# Designing a nanobody against an archaeal DUF424 protein

The target is a DUF424 family protein from Archaea.

Target sequence: MSKQKEMYIKEHNLDSGLMVAVCDTELVGKCFVDGELKLEITEGFYKGEEVTEREVIASLKLATIANLVGKRAIKCAVDNNFIADANVIFVDGVPHAQMVKF

Starting nanobody, numbered sequentially like the target: QVQLVESGGGLVQAGGSLTLSCVASGRTAIINIAGWFRQAPGKEREFVAAIFRNGGSTNYADSVKGRFTISRDDAKNTVYLQMNSLKPEETAVYYCAALGLFDGPSDGNPFQYWGQGTQVTVSS

This is the structural model for those sequences.
Amino acid sequence: MSKQKEMYIKEHNLDSGLMVAVCDTELVGKCFVDGELKLEITEGFYKGEEVTEREVIASLKLATIANLVGKRAIKCAVDNNFIADANVIFVDGVPHAQMVKF
Amino acid sequence: QVQLVESGGGLVQAGGSLTLSCVASGRTAIINIAGWFRQAPGKEREFVAAIFRNGGSTNYADSVKGRFTISRDDAKNTVYLQMNSLKPEETAVYYCAALGLFDGPSDGNPFQYWGQGTQVTVSS
């Protein structure tokens, strides 16, 4: 099996739900700036379990809130209707979106 | 960094209507999602409605769908909640809340920025 990792997922508990942070593996530790927007992909928030697309989908079904960053994470979420394409923003060419499901 | 101020609360009869307003100030460019939560006496705070900055997607609690409408005016940095057909059990403090583009949860809270709340009282 290829060791090229697709994504990280890290779960964060809320008082009344689950927050997940999903990022493409190669983005961890990087910072992107575009005007007053600063996207910082910290290990503490994003670096959790290395996961497949199927595992991301399963976690997003359970999540109340999600932050997703990177081409693979965003494509996965858009293709599976967790986020609208219109809600995707780009910071220095890096796509980012949030999902909210109450 | 971001301040939220609610207004428009008050006393209304059951079946009546109110419009709540939430004015944002400070670093408003970072706000991605804004919305409303409410807390009735003796109960936990609950989600009411949210609206995305881009695309205008909305999300509503099941209990208010069809009666409440969330909207925004970007020129005024204001989010509105139109509440119609109000019920006595909707008596609560209503809080404006916002989530920044890159914010995660803090202290178990789903949103990062909160107003002080506005009282809505629905009489029988």

All structures and binding outcomes here come from computation, and none has been measured.

## Round 1

The template, meaning the best design so far, is initially the starting nanobody. What do R27N and I33N do to its CDR1, where R27 grazes target E36 and I33 packs against target V100?

The pair is predicted to be severely damaging, and the model cannot place the binder with confidence. Losing a hydrophobic partner for V100 may matter, but either replacement could be responsible.

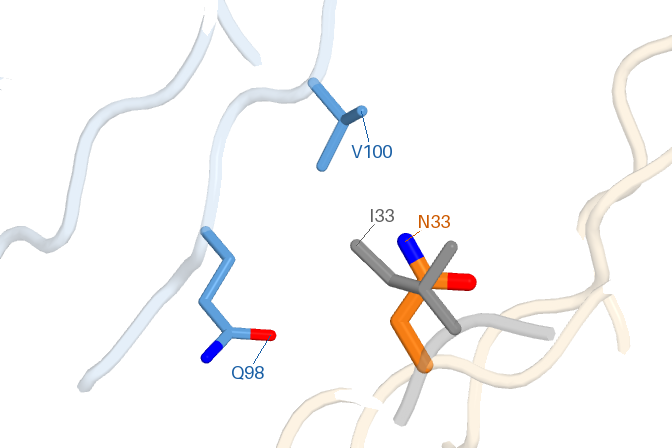
I33N beside target Q98 and V100, with the old side chain gray, the new one orange and target residues blue. In every panel, a dashed line is a polar contact in that particular model; the discussion ignores those that don't recur across predictions.

## Round 2

How does I33L fare, when I33 rests on target V100 and leucine differs only in branching?

Predicted affinity falls. L33 touches V100 and reaches target F102, but binder F37 and P110 lose that ring, and binder G108 loses its backbone hydrogen bond to target D15. The new shape seems to disturb neighboring packing.

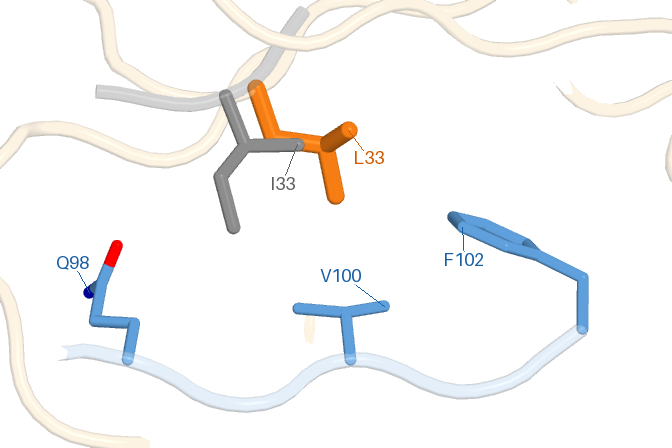
I33L with target Q98, V100 and F102.

## Round 3

In CDR2, N59 hydrogen-bonds to the backbone of target V100. What follows from N59L?

The replacement is predicted to be tolerated, with no real gain, so the template stays. Leucine cannot make the bond but packs on target F102, which may compensate.

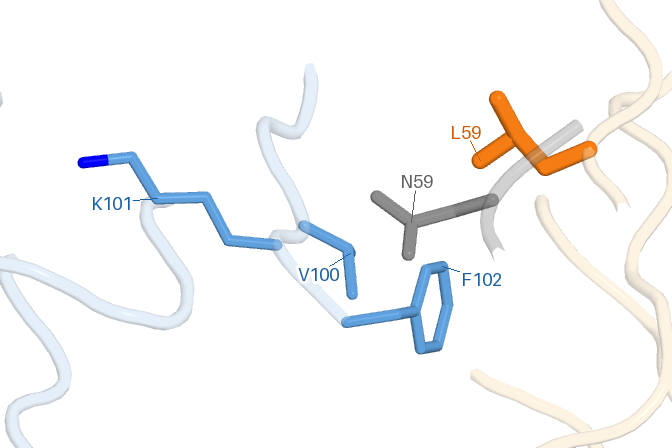
N59L with target V100, K101 and F102.

## Round 4

The binder's own F102, in CDR3, lies against target L37, K38, L39, I89, V91 and H96. What does F102N do here?

Predicted affinity rises, and this design becomes the template. N102 still packs on L39 and hydrogen-bonds to target Y46 and the E40 backbone, while its own backbone bonds to H96. Despite the hydrophobic surroundings, the site apparently rewards a small side chain that can pair with polar groups.

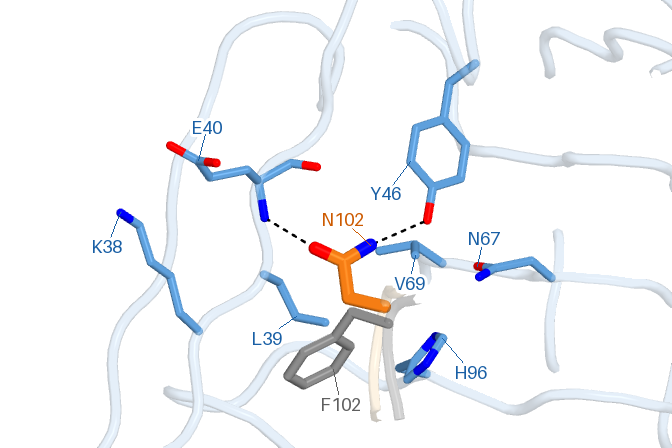
Binder F102N with target K38, L39, E40, Y46, N67, V69 and H96.

## Round 5

S57 in CDR2 hydrogen-bonds to target N87, and N102 engages target L39, E40, Y46 and H96. What happens with S57T and N102L together?

Predicted affinity falls steeply. T57 keeps its bond, whereas L102 only brushes target K38, N67 and Q98. Leucine, with neither asparagine's bonds nor phenylalanine's broad packing, is the likelier cause, though it is not tested alone.

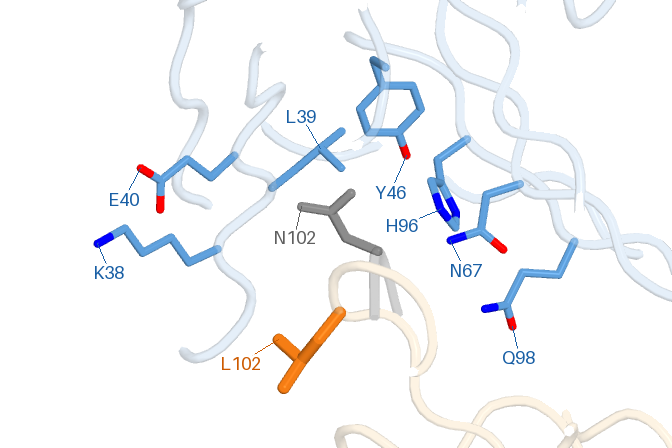
N102L with target K38, L39, E40, Y46, N67, H96 and Q98.

## Round 6

What comes of P105R and F111Y in CDR3, where P105 sits on target L14 and M19, and F111 on target I65 and V100?

The combination is predicted to be very damaging. The binder shifts, and neither new residue holds a steady contact. These hydrophobic surfaces may be ill suited to a charge or an added hydroxyl, but the effects cannot be separated.

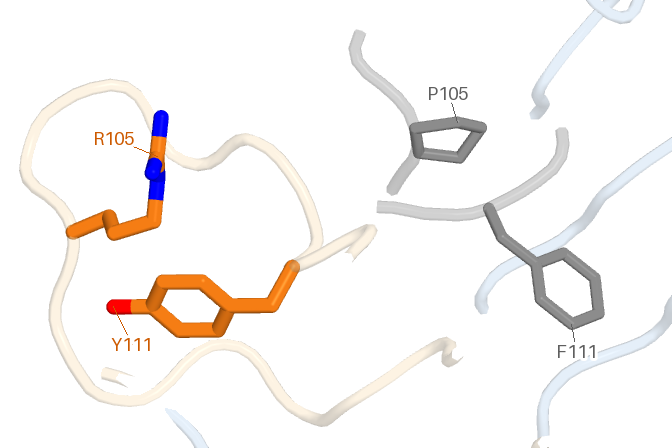
P105R and F111Y, with the old binder laid onto the new pose.

## Round 7

L101 in CDR3 packs against target L37, I89 and H96. Does L101I make a difference?

It is predicted to be advantageous and joins the template. I101 keeps the same partners, while binder N102 gains packing on target Y46, and binder P105 on target H12 and F45. Branching closer to the backbone may help seat the rest of the loop.

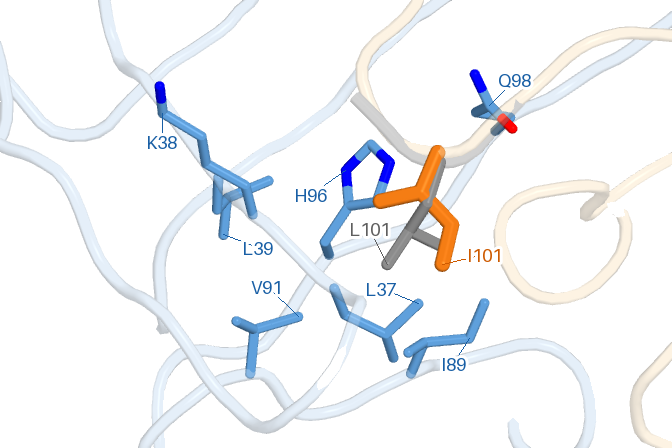
L101I with target L37, K38, L39, I89, V91, H96 and Q98.

## Round 8

In this template, I33 only skims target Q98 and V100. What is the effect of the much larger I33W?

Predicted affinity falls. W33 reaches target F102, but binder P105 loses target H12. As with leucine, contact with that ring brings losses elsewhere, suggesting that isoleucine's shape fits best of those tried.

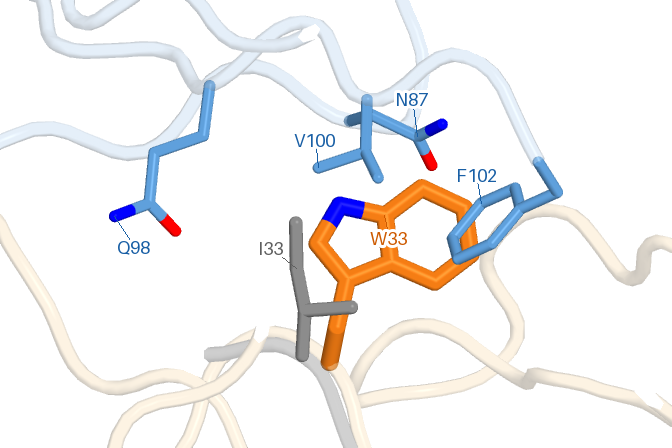
I33W with target N87, Q98, V100 and F102.

## Round 9

S57 bonds to target N87, and N109 in CDR3 lightly touches target L14 and D15. How do S57D and N109D fare?

Together they are predicted to be damaging. D57 retains the bond and D109 grazes target S16, so the contacts explain little. Added negative charge near the acidic D15 is one possibility.

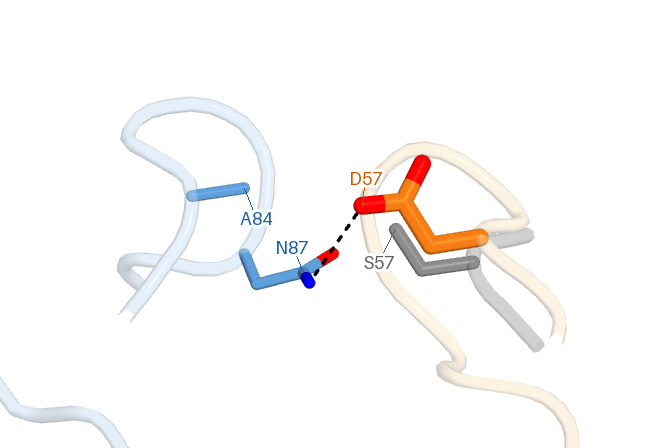
S57D with target A84 and N87.

## Round 10

L99 in CDR3 leans on Q98, a polar residue in a target strand. What does L99E bring?

Predicted affinity falls drastically, and no reliable pose emerges. A likely reason is that burying a charge here costs more than any bond to glutamine could repay.

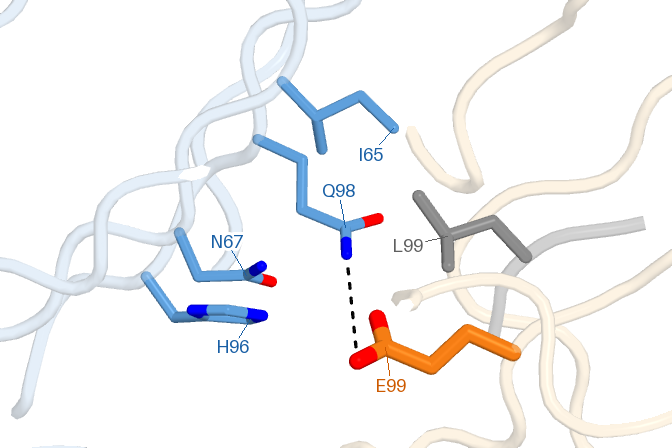
L99E with target I65, N67, H96 and Q98.

## Round 11

D107 in CDR3 makes only glancing contact with target D15. What if D107E lengthens it?

The replacement is predicted to be tolerated, and the template is unchanged. E107 is just as loosely engaged, so length probably matters little at this edge.

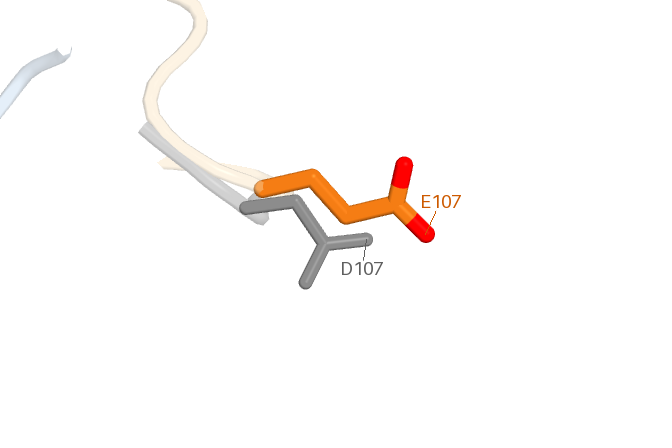
Close-up of D107E.

## Round 12

In CDR3, the backbone of D103 bonds to target N67, and G104 brushes target M19 and F45. What do D103P and G104D do?

The pair is predicted to be advantageous, and both enter the template. P103 packs on M19, F45 and N67, while D104 has no lasting contact. Binder I101 trades target I89 for L39, and N102 loses its bond to target Y46. Proline may cover the hydrophobic patch and stiffen the loop, though neither replacement is isolated.

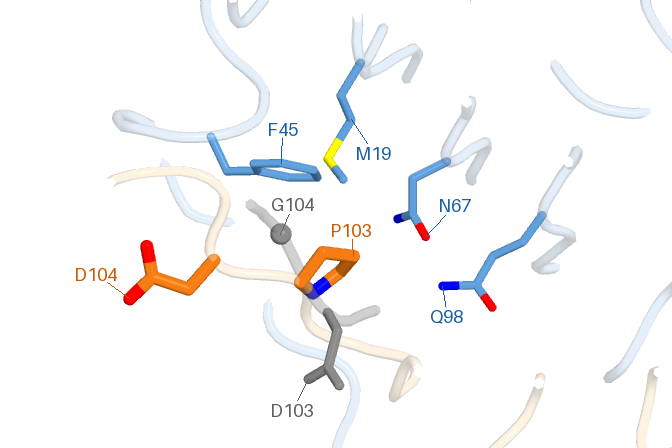
D103P and G104D with target M19, F45, N67 and Q98.

## Round 13

With L99 still resting on target Q98, how does the aromatic L99W compare?

Predicted affinity falls sharply. W99 spreads over target I65, N67, Q98 and V100, yet binder I33, F37 and N54 lose their packing on target V100, F102 and I89, respectively. Its bulk probably displaces other parts of the interface. Taken with L99E, this suggests a need for an uncharged side chain of moderate size.

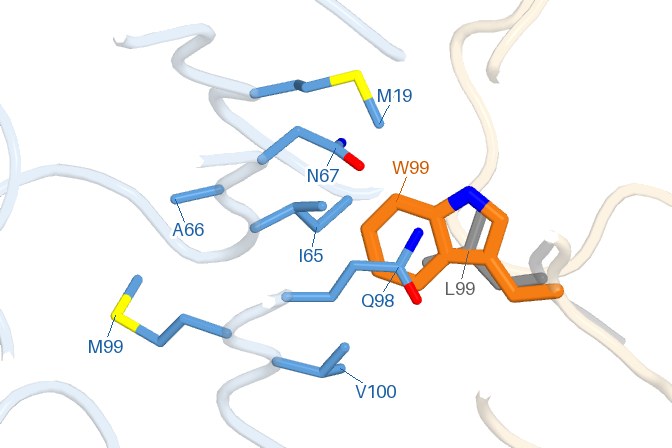
L99W with target M19, I65, A66, N67, Q98, M99 and V100.

## Round 14

In CDR3, G100 bonds through its backbone to target Q98, and P110 packs on target F102. What results from G100Q with P110G?

The two are predicted to be highly damaging. The pose moves, and although Q100 keeps the backbone bond, G110 has no stable contact. Removing a glycine and a proline may reshape the loop, but this round cannot apportion the loss.

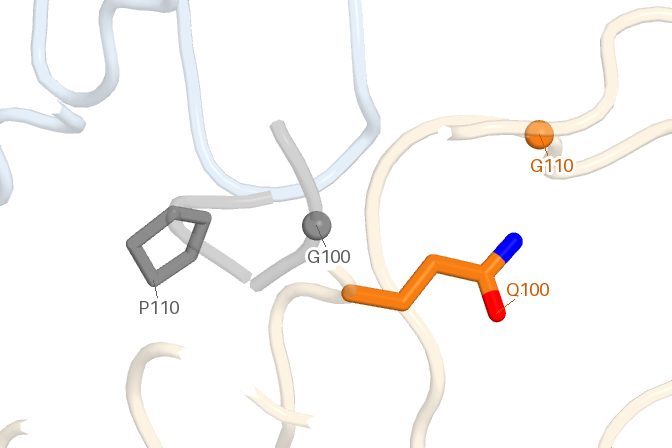
G100Q and P110G, with the old binder laid onto the new pose.

## Round 15

F111 now lies against target I65 and F102. What does F111S change?

Predicted affinity falls a long way. The binder repositions, leaving S111 in faint contact with target M19, N67 and Q98. A nonpolar ring seems to anchor this end of CDR3, consistent with the loss in round 6.

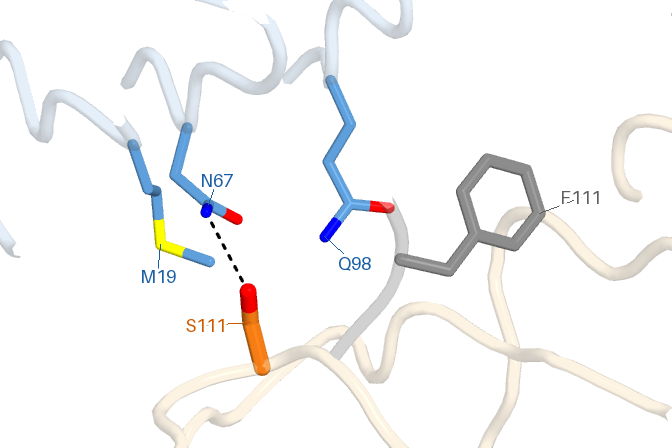
F111S with target M19, N67 and Q98, the old binder laid onto the new pose.

## Round 16

What does G100Q do alone, at the residue whose backbone bonds to target Q98?

It is predicted to be severely damaging, enough to account for round 14 without P110G. The bond survives, but binder I33 loses target Q98, N54 loses target I89, and N59 loses its bond to target V100. The loop may need glycine's small size or backbone freedom.

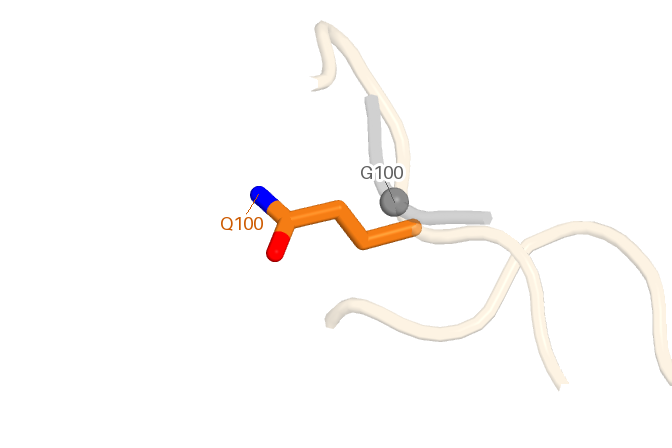
Close-up of G100Q.

## Round 17

S57 bonds to target N87, and G108 in CDR3 pairs backbone to backbone with target D15. What is the outcome of S57G and G108Y?

Predicted affinity falls heavily. G57 hardly reaches N87. Y108 packs on target L14, M19 and I65 instead of bonding to D15, and binder P103 loses M19. Tyrosine may crowd the loop, although the missing serine bond could also contribute.

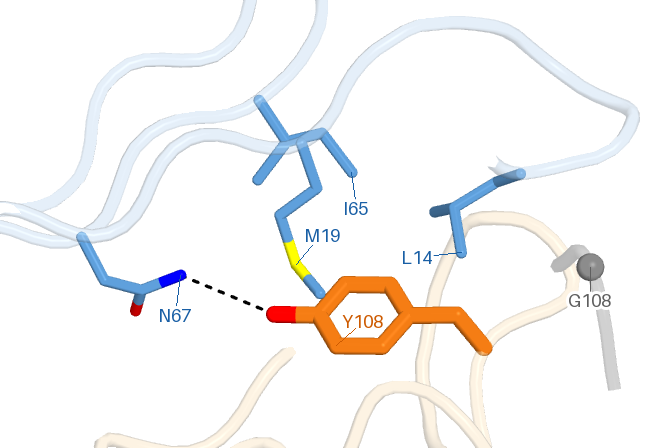
G108Y with target L14, M19, I65 and N67, the old binder laid onto the new pose.

## The resulting design

The best design is the template from round 12, carrying L101I, F102N, D103P and G104D. Its interface is modelled with confidence, and its predicted affinity is far above that of the start.

Final sequence: QVQLVESGGGLVQAGGSLTLSCVASGRTAIINIAGWFRQAPGKEREFVAAIFRNGGSTNYADSVKGRFTISRDDAKNTVYLQMNSLKPEETAVYYCAALGINPDPSDGNPFQYWGQGTQVTVSS

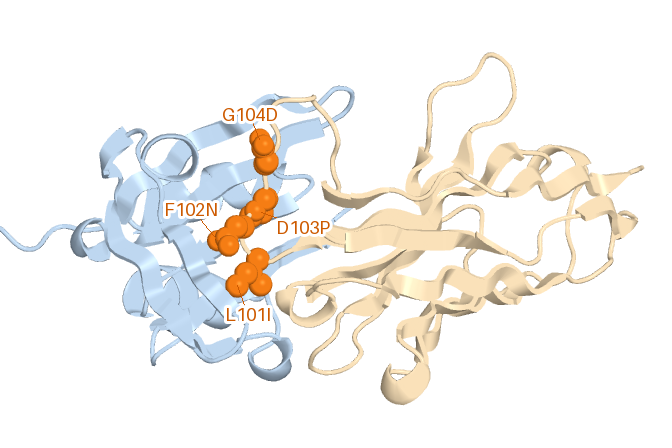
The final complex, with the target pale blue, the binder pale orange and side chains that differ from the start as orange spheres.

## What this target wants

The predictions favor an interface carried by CDR3. Binder L99 and G100 meet target Q98, with a medium hydrophobic side chain at 99 and none at 100. Isoleucine suits position 101, against target L37, L39 and H96, and asparagine suits 102, bonding to the target backbone at K38 and E40. Prolines at 103 and 105 cover target M19 and F45, while binder F111 supplies a nonpolar ring for target I65 and F102.

Around this core, the favored design keeps binder I33 on target Q98 and V100, framework F37 and F47 on target F102, S57 bonded to target N87, and G108 paired with target D15. Binder positions 59 and 107 each accept the alternative tried.

The predictions argue against charge or bulk at binder position 99, glutamine at 100, serine at 111, and leucine or tryptophan at 33. Larger side chains that gain contacts of their own repeatedly cost others elsewhere, so the fit of the whole loop appears to matter most.